A patch of protein surface rich in glycine, alanine, proline and aliphatic side chains offers few charged or polar groups by which a partner can recognise it. The site considered here, on a STAS domain-containing protein from Cellulosimicrobium, poses this problem to a nanobody across its helices and loops. Every structure and binding effect described is computed rather than measured.

The target sequence is: MAHESTPAAHPTDPLHGGLHATADTWELWGEVDYAVVQAAKHRVGTTGGPLHIDASRVTFLDSAGIGLLLIAAGAPAPPTILGCSDYVRDALALAGATDLFLWSTAP

The starting nanobody (VHH) is: QLQLVESGGGLVQAGGSLRLSCTASGSGIIMGWFRQGPGKEREFVASIVLEFGIKYYVDSVKGRFTISRDNAKNTLYLQMNSLKSEDTAVYYCAANDGYTIRNARHWGKGTRVTVSS

Computed backbone of the complex, before any changes:
Amino acid sequence: MAHESTPAAHPTDPLHGGLHATADTWELWGEVDYAVVQAAKHRVGTTGGPLHIDASRVTFLDSAGIGLLLIAAGAPAPPTILGCSDYVRDALALAGATDLFLWSTAP
Amino acid sequence: QLQLVESGGGLVQAGGSLRLSCTASGSGIIMGWFRQGPGKEREFVASIVLEFGIKYYVDSVKGRFTISRDNAKNTLYLQMNSLKSEDTAVYYCAANDGYTIRNARHWGKGTRVTVSS
Repeated sequence: MAHESTPAAHPTDPLHGGLHATADTWELWGEVDYAVVQAAKHRVGTTGGPLHIDASRVTFLDSAGIGLLLIAAGAPAPPTILGCSDYVRDALALAGATDLFLWSTAP
Repeated sequence: QLQLVESGGGLVQAGGSLRLSCTASGSGIIMGWFRQGPGKEREFVASIVLEFGIKYYVDSVKGRFTISRDNAKNTLYLQMNSLKSEDTAVYYCAANDGYTIRNARHWGKGTRVTVSS
């Protein structure tokens, strides 16, 4: 039986960011890269896509992190991004994706 | 060009089950099912984001329909249980190279499902 969490107890292999998924919200923080996306993949697959995405504490997105946000847009209605840095907004704009989301400053 | 071919439609009694299949000539990022009942607009039924397995359903089918994918066969399924007369429709498979099913670019020709009382 697969366990719920990724073991990250080693001091030399910490995740620099994360994703927490509830029934209707993804909370993201730090550097959202391939390692973060893979560690969260199982959880997001079982909870479904979000209505809300809190990206206010994200400091970096690579192509995997951008891909994760684009995957959340697969719902029949666009999810709402609740707060994010200009960096996150600029990264999605470079990917041509700002119109796939609703945008709010109120987490 | 991504091609989608639906099968598995037919006549079924209310309360019964059917499994629809959609064979794809390639892969998209998201695939899904829509349906169009007599005199109605085409409506969303279910979708799956292929890499993550994230699934979406319209409320009227939650708990009765299950979308799934066999990656080895490039085949999308819709298991339809506890069928009701309002489920009567032509069912269409859809796929998109982008990340949302809302503007899907690829469609099958449809398979008819008739639910009789």

Numbering runs sequentially along each chain and follows no antibody scheme. Each variant changes the incumbent, the best nanobody so far.

With Ile54Phe + Thr100Trp, predicted affinity decreases sharply. In the starting design, Ile54 rests against target Val44 and Ile71, and Thr100 hydrogen-bonds to the backbone of target Ala73. The variant cannot be placed reliably, perhaps because one or both rings are too bulky.

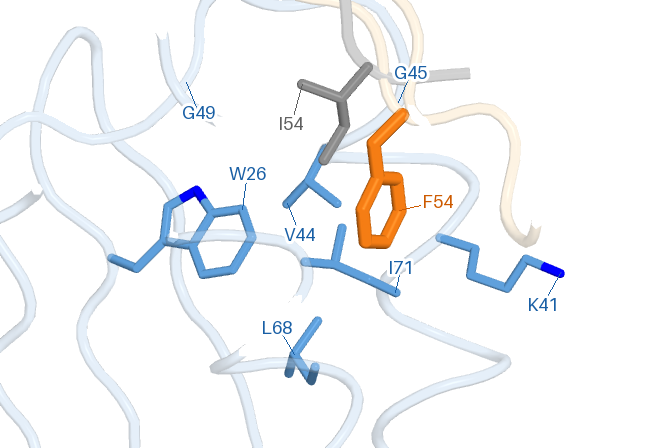
Ile54Phe near target Val44 and Ile71, with the old side chain gray, the new one orange and target residues blue. These views use one predicted model apiece and draw its polar contacts as dashes; some don't hold up in repeat predictions, and the text doesn't count them.

Gly53Asp is predicted to be harmless, but brings no gain and is not kept. Neither residue makes a lasting contact with the target, and the loss of binder Arg102's hydrogen bond to target Ala73 carries no evident cost.

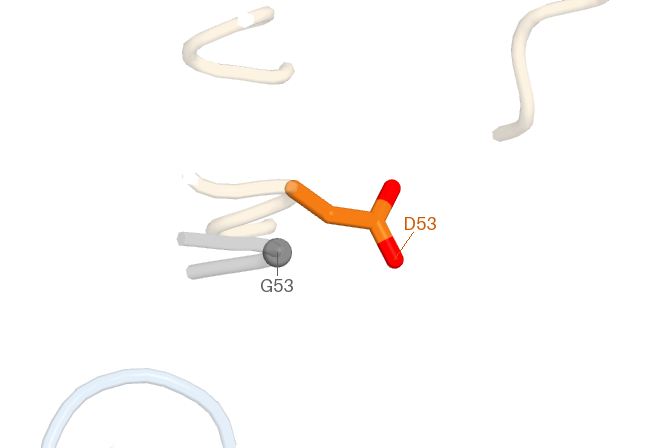
Gly53Asp, with no target residue close enough to draw.

Tyr56Ser + Arg102Asp is far less likely to bind, by the model. Tyr56 lies over target Gly49, Gly74 and Ala75, Arg102 runs along target Pro76 to Pro78, and both hydrogen-bond to the target backbone. The shorter replacements probably cannot cover this surface, and no dependable binding mode emerges.

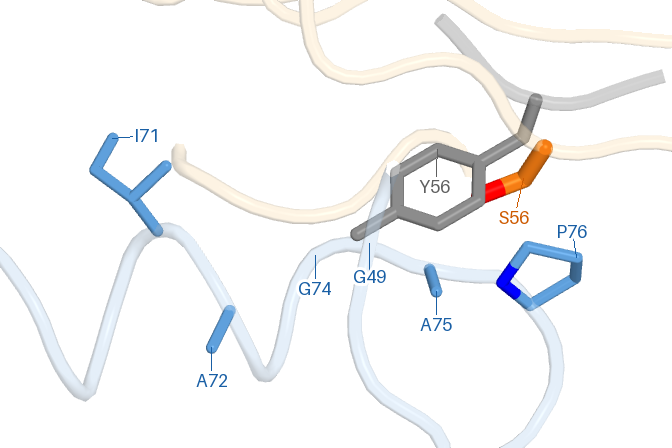
Tyr56Ser beside target Gly49, Ala72, Gly74 and Ala75.

Arg102Phe is expected to enhance affinity and becomes the incumbent. Phenylalanine gives up arginine's hydrogen bonds to the backbone of target Ala73 and Ala75 and retains only the contact with Pro76, whose ring is a natural partner for an aromatic face. Elsewhere, binder Glu51 gains a hydrogen bond to target Gln38 and binder Tyr99 reaches target Gly67, while Tyr56 loses its bond to target Ala72. The benefit may therefore involve a resettling of the interface.

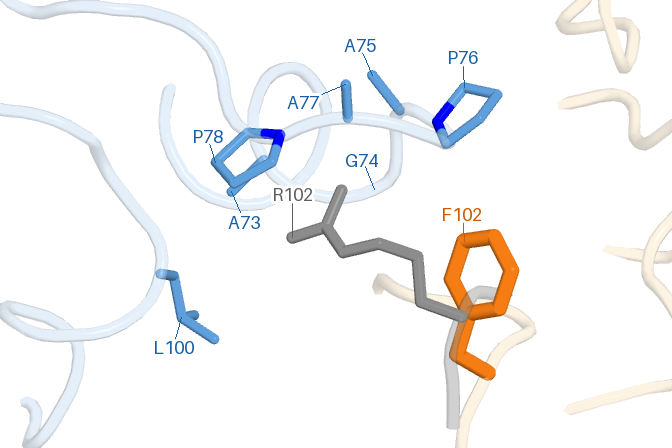
Arg102Phe alongside target Ala73 to Pro78.

Predicted affinity increases with Ile29Ala + Ile54Val + Thr100Ile, and all three changes are carried forward. Ile54, which in the incumbent touches target Trp26, Val44 and Gly48, gives way to a valine seated on Val44 and Ile71. Ile100 meets target Ala73, where threonine only grazes Gly74, and binder Tyr56 recovers its bond to target Ala72. Position 29 has no stable contact either way. No single change can be given the credit.

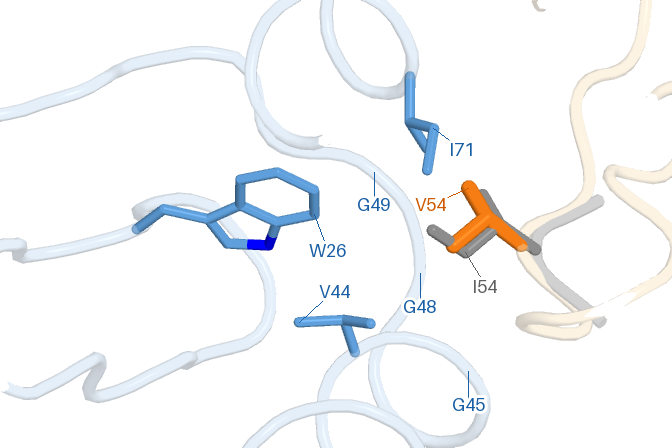
Ile54Val among target Trp26, Val44, Gly48 and Ile71.

Phe52His + Tyr99Asn is predicted to be very harmful. Phe52 covers target Val37, Lys41, Val44 and Ile71, while Tyr99 covers target Gly67, Leu70 and Ile71. Smaller, more polar residues plausibly suit these largely nonpolar helical surfaces poorly, and the model finds no convincing complex.

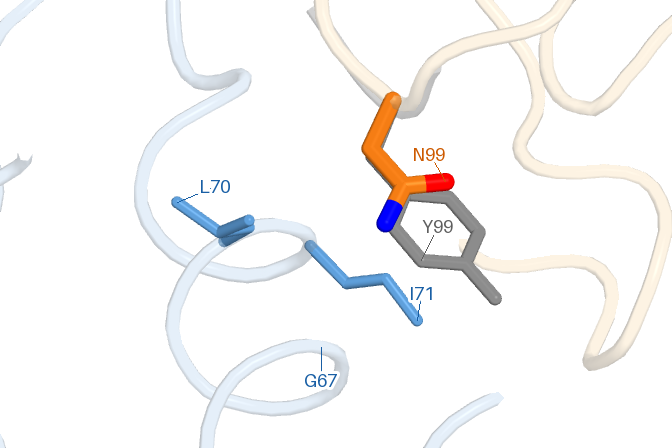
Tyr99Asn, laid onto the earlier design's pose, near target Gly67, Leu70 and Ile71.

Val54Phe + Tyr99Phe + Phe102Leu is expected to reduce affinity greatly. The incumbent's Val54 and Tyr99 both touch target Ile71, and its Phe102 touches target Pro76, but the variant's placement is too uncertain for comparison. Phenylalanine at position 54 again accompanies a large loss, which suggests crowding without isolating it.

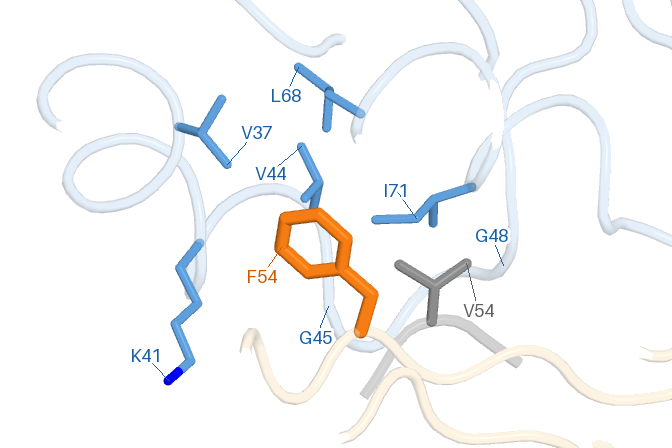
Val54Phe near target Lys41, Val44 and Ile71.

Glu51Asp + Tyr99Ile leaves the nanobody much less likely to bind, by the model. Glu51 forms a salt bridge with target Lys41 and a hydrogen bond with Gln38. Aspartate keeps the charge but has less reach, and isoleucine lacks the broad ring that Tyr99 lays on the helix. Either could matter, as no trustworthy structure results.

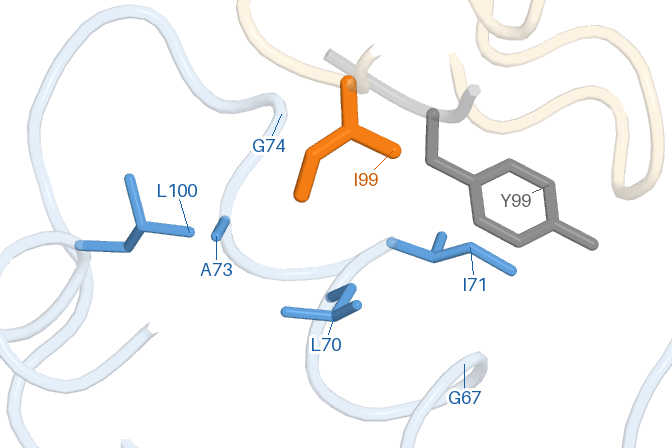
Tyr99Ile beside target Gly67, Leu70 and Ile71.

For Tyr56Trp + Tyr99Met + Phe102Leu, predicted affinity decreases. Tryptophan trades tyrosine's hydrogen bonds to the backbone of target Ile71 and Ala72 for one to Pro50, and binder Lys55 gains a backbone bond with target Gly49. Leu102 still touches target Pro76, but Met99 retains only target Ile71, binder Glu51 loses its salt bridge, and Ile100 leaves target Ala73. The gains on the loop apparently do not repay the losses on the helices.

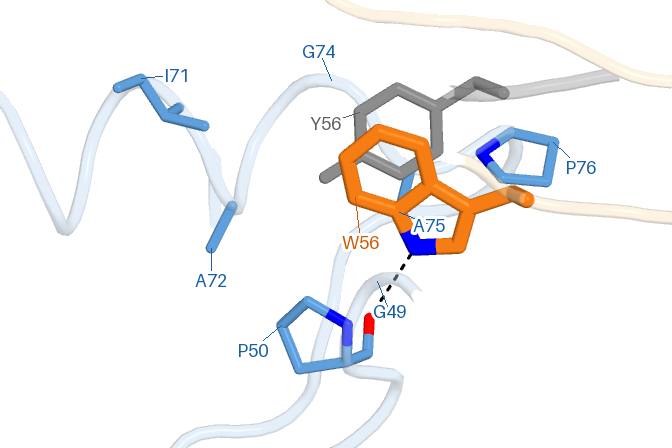
Tyr56Trp among target Gly49, Pro50, Ile71 and Ala72.

Val54Ser + Tyr99Ser is predicted to be severely harmful. Both original residues bear on target Ile71, with Val44 and Leu70 among their other partners. Serines would probably leave this hydrophobic surface uncovered, and the variant has no well-defined pose.

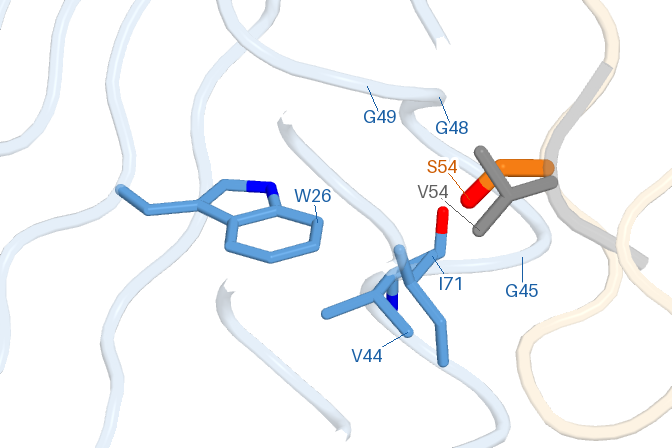
Val54Ser, laid onto the earlier design's pose, near target Val44 and Ile71.

Gly28Ser + Ile30Thr is predicted to be helpful and gives the new incumbent. Neither position holds a steady target contact immediately before or after the change. Binder Phe102 gains target Ala75 while Ile100 loses target Ala73, but these shifts do not clearly explain the improvement.

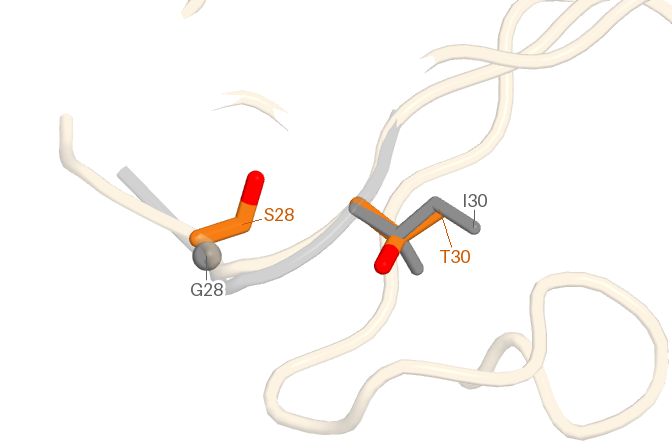
Gly28Ser + Ile30Thr, with no target residue close enough to draw.

With Tyr56Phe + Tyr99Ile, predicted affinity falls steeply. Phe56 keeps tyrosine's packing but, lacking the hydroxyl, loses the hydrogen bonds to the backbone of target Ile71 and Ala72. Ile99 holds target Leu70 and Ile71 but not Gly67. Either loss may be responsible, and Ile100's return to target Ala73 does not compensate.

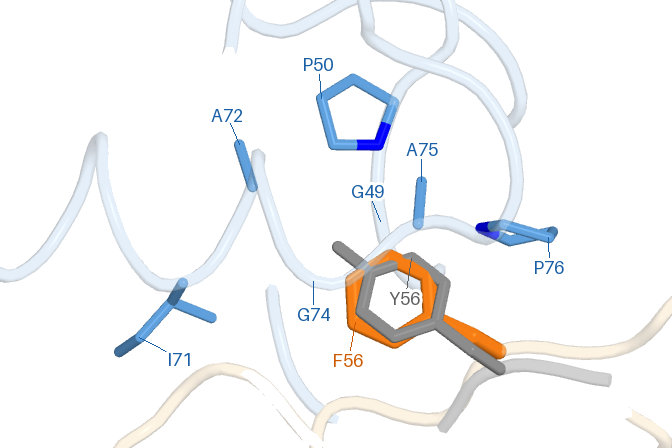
Tyr56Phe beside target Ile71, Ala72 and Gly74 to Pro76.

Gly53Tyr + Tyr99Phe + Phe102Ile is far less likely to bind, by the model. Tyr53, like the glycine, merely brushes target Gly45. Phe99 no longer reaches target Gly67, and Ile102 loses phenylalanine's contacts with target Ala75 and Pro76, so the interface thins in separate places.

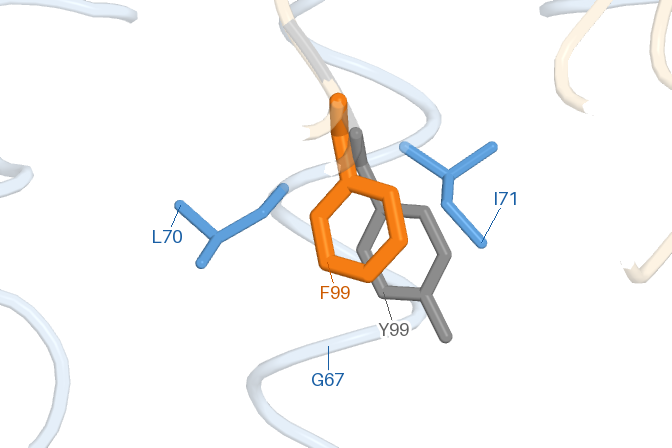
Tyr99Phe against target Gly67, Leu70 and Ile71.

Phe102Ile alone is expected to reduce affinity. The contacts with target Ala75 and Pro76 again disappear, although binder Ile100 regains target Ala73. A shorter, β-branched side chain seems unable to reach this loop. The loss is smaller than in the preceding variant, implying that Gly53Tyr, Tyr99Phe or both add a cost there.

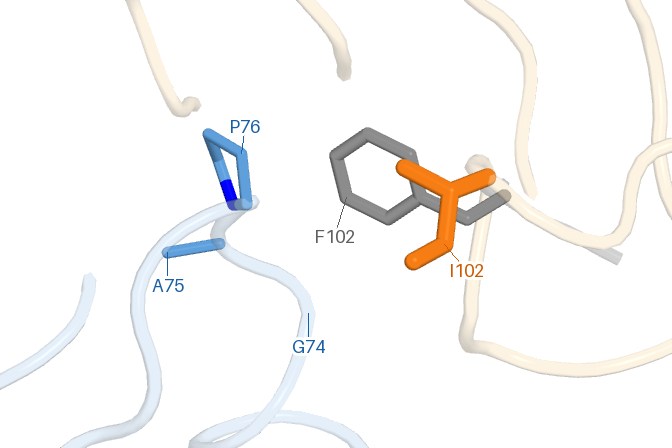
Phe102Ile near target Gly74, Ala75 and Pro76.

Tyr56Lys causes a large decrease in predicted affinity. Lysine hydrogen-bonds to the backbone of target Ile71, Ala72 and Ala73, but the ring's packing against Gly49 and Gly74 to Pro76 is gone, and binder Phe102 parts from target Pro76. New contacts by binder Phe44, Val54 and Ile100 do not make up the difference. Hydrogen bonding alone thus appears insufficient at this position.

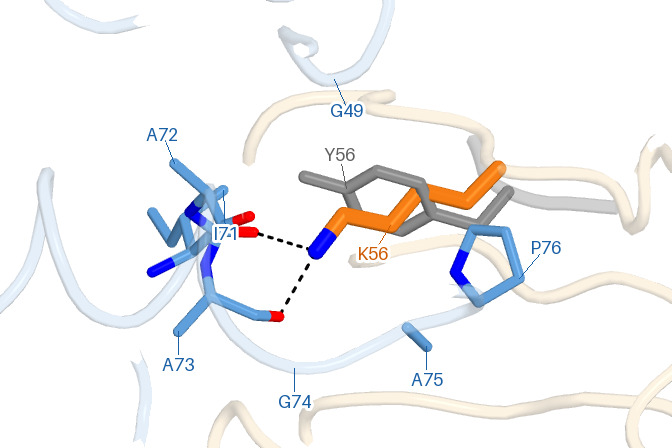
Tyr56Lys alongside target Gly49 and Ile71 to Pro76.

Val49Leu + Phe52Arg + Tyr56Leu is predicted to be highly harmful. Val49 and Phe52 both lean on target Ile71, and Tyr56 bonds to its backbone. Arginine might be repelled by target Lys41, and Leu56 has neither ring nor hydroxyl, but without a credible complex these remain conjectures.

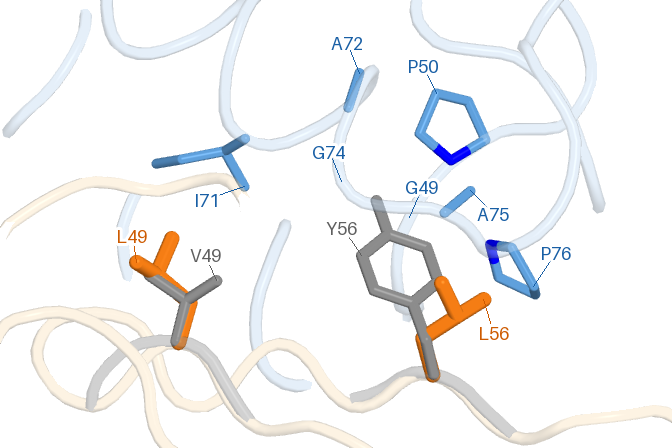
Val49Leu + Tyr56Leu, laid onto the earlier design's pose, near target Gly49, Ile71 and Ala72.

Ile100Leu leaves predicted affinity about the same, so the incumbent stands. The new leucine keeps the contact with target Leu100 and adds target Ala73, which suggests that either aliphatic shape fits.

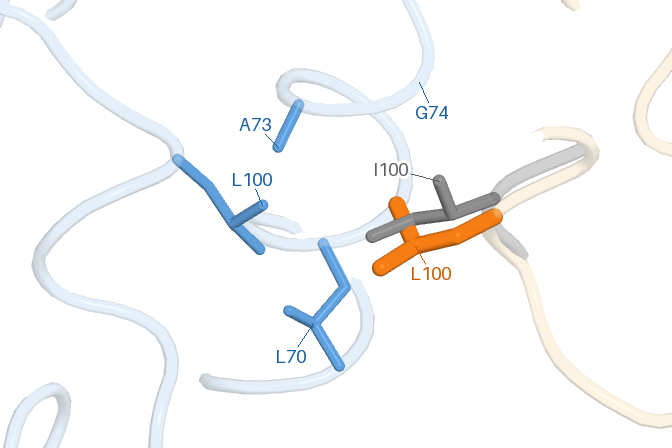
Binder Ile100Leu near target Ala73 and Leu100.

The best design overall carries Gly28Ser + Ile29Ala + Ile30Thr + Ile54Val + Thr100Ile + Arg102Phe. By the model, it is far more likely to bind than the starting nanobody, and its interface is predicted with confidence.

Its sequence is: QLQLVESGGGLVQAGGSLRLSCTASGSSATMGWFRQGPGKEREFVASIVLEFGVKYYVDSVKGRFTISRDNAKNTLYLQMNSLKSEDTAVYYCAANDGYIIFNARHWGKGTRVTVSS

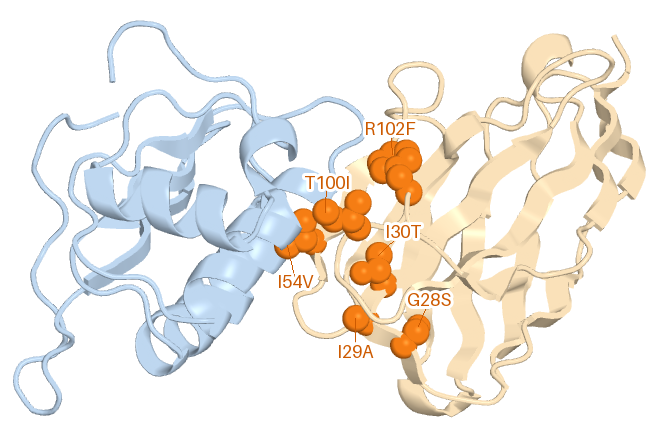
The final complex, with the target pale blue, the binder pale orange and side chains that differ from the start as orange spheres.

The predictions favor a binder that surrounds target Ile71 with nonpolar side chains, here compact valines at positions 49 and 54 and the rings of Phe52 and Tyr99. At position 56 they favor tyrosine, which both covers the target's glycine-containing loops and hydrogen-bonds to its backbone. Phenylalanine is the preferred residue tried at 102, where it joins binder Phe44 against target Pro76. Position 100 accepts isoleucine or leucine, and Glu51 supplies a countercharge to target Lys41. Small residues at binder positions 28 to 30 accompany gains without making steady contacts.

The clearest changes to avoid are lysine at 56 and isoleucine at 102, each predicted to be harmful alone. The predictions also disfavor phenylalanine or serine at 54, polar residues at 52, aspartate at 51 and every replacement tried for Tyr99, although that evidence comes only from combined changes.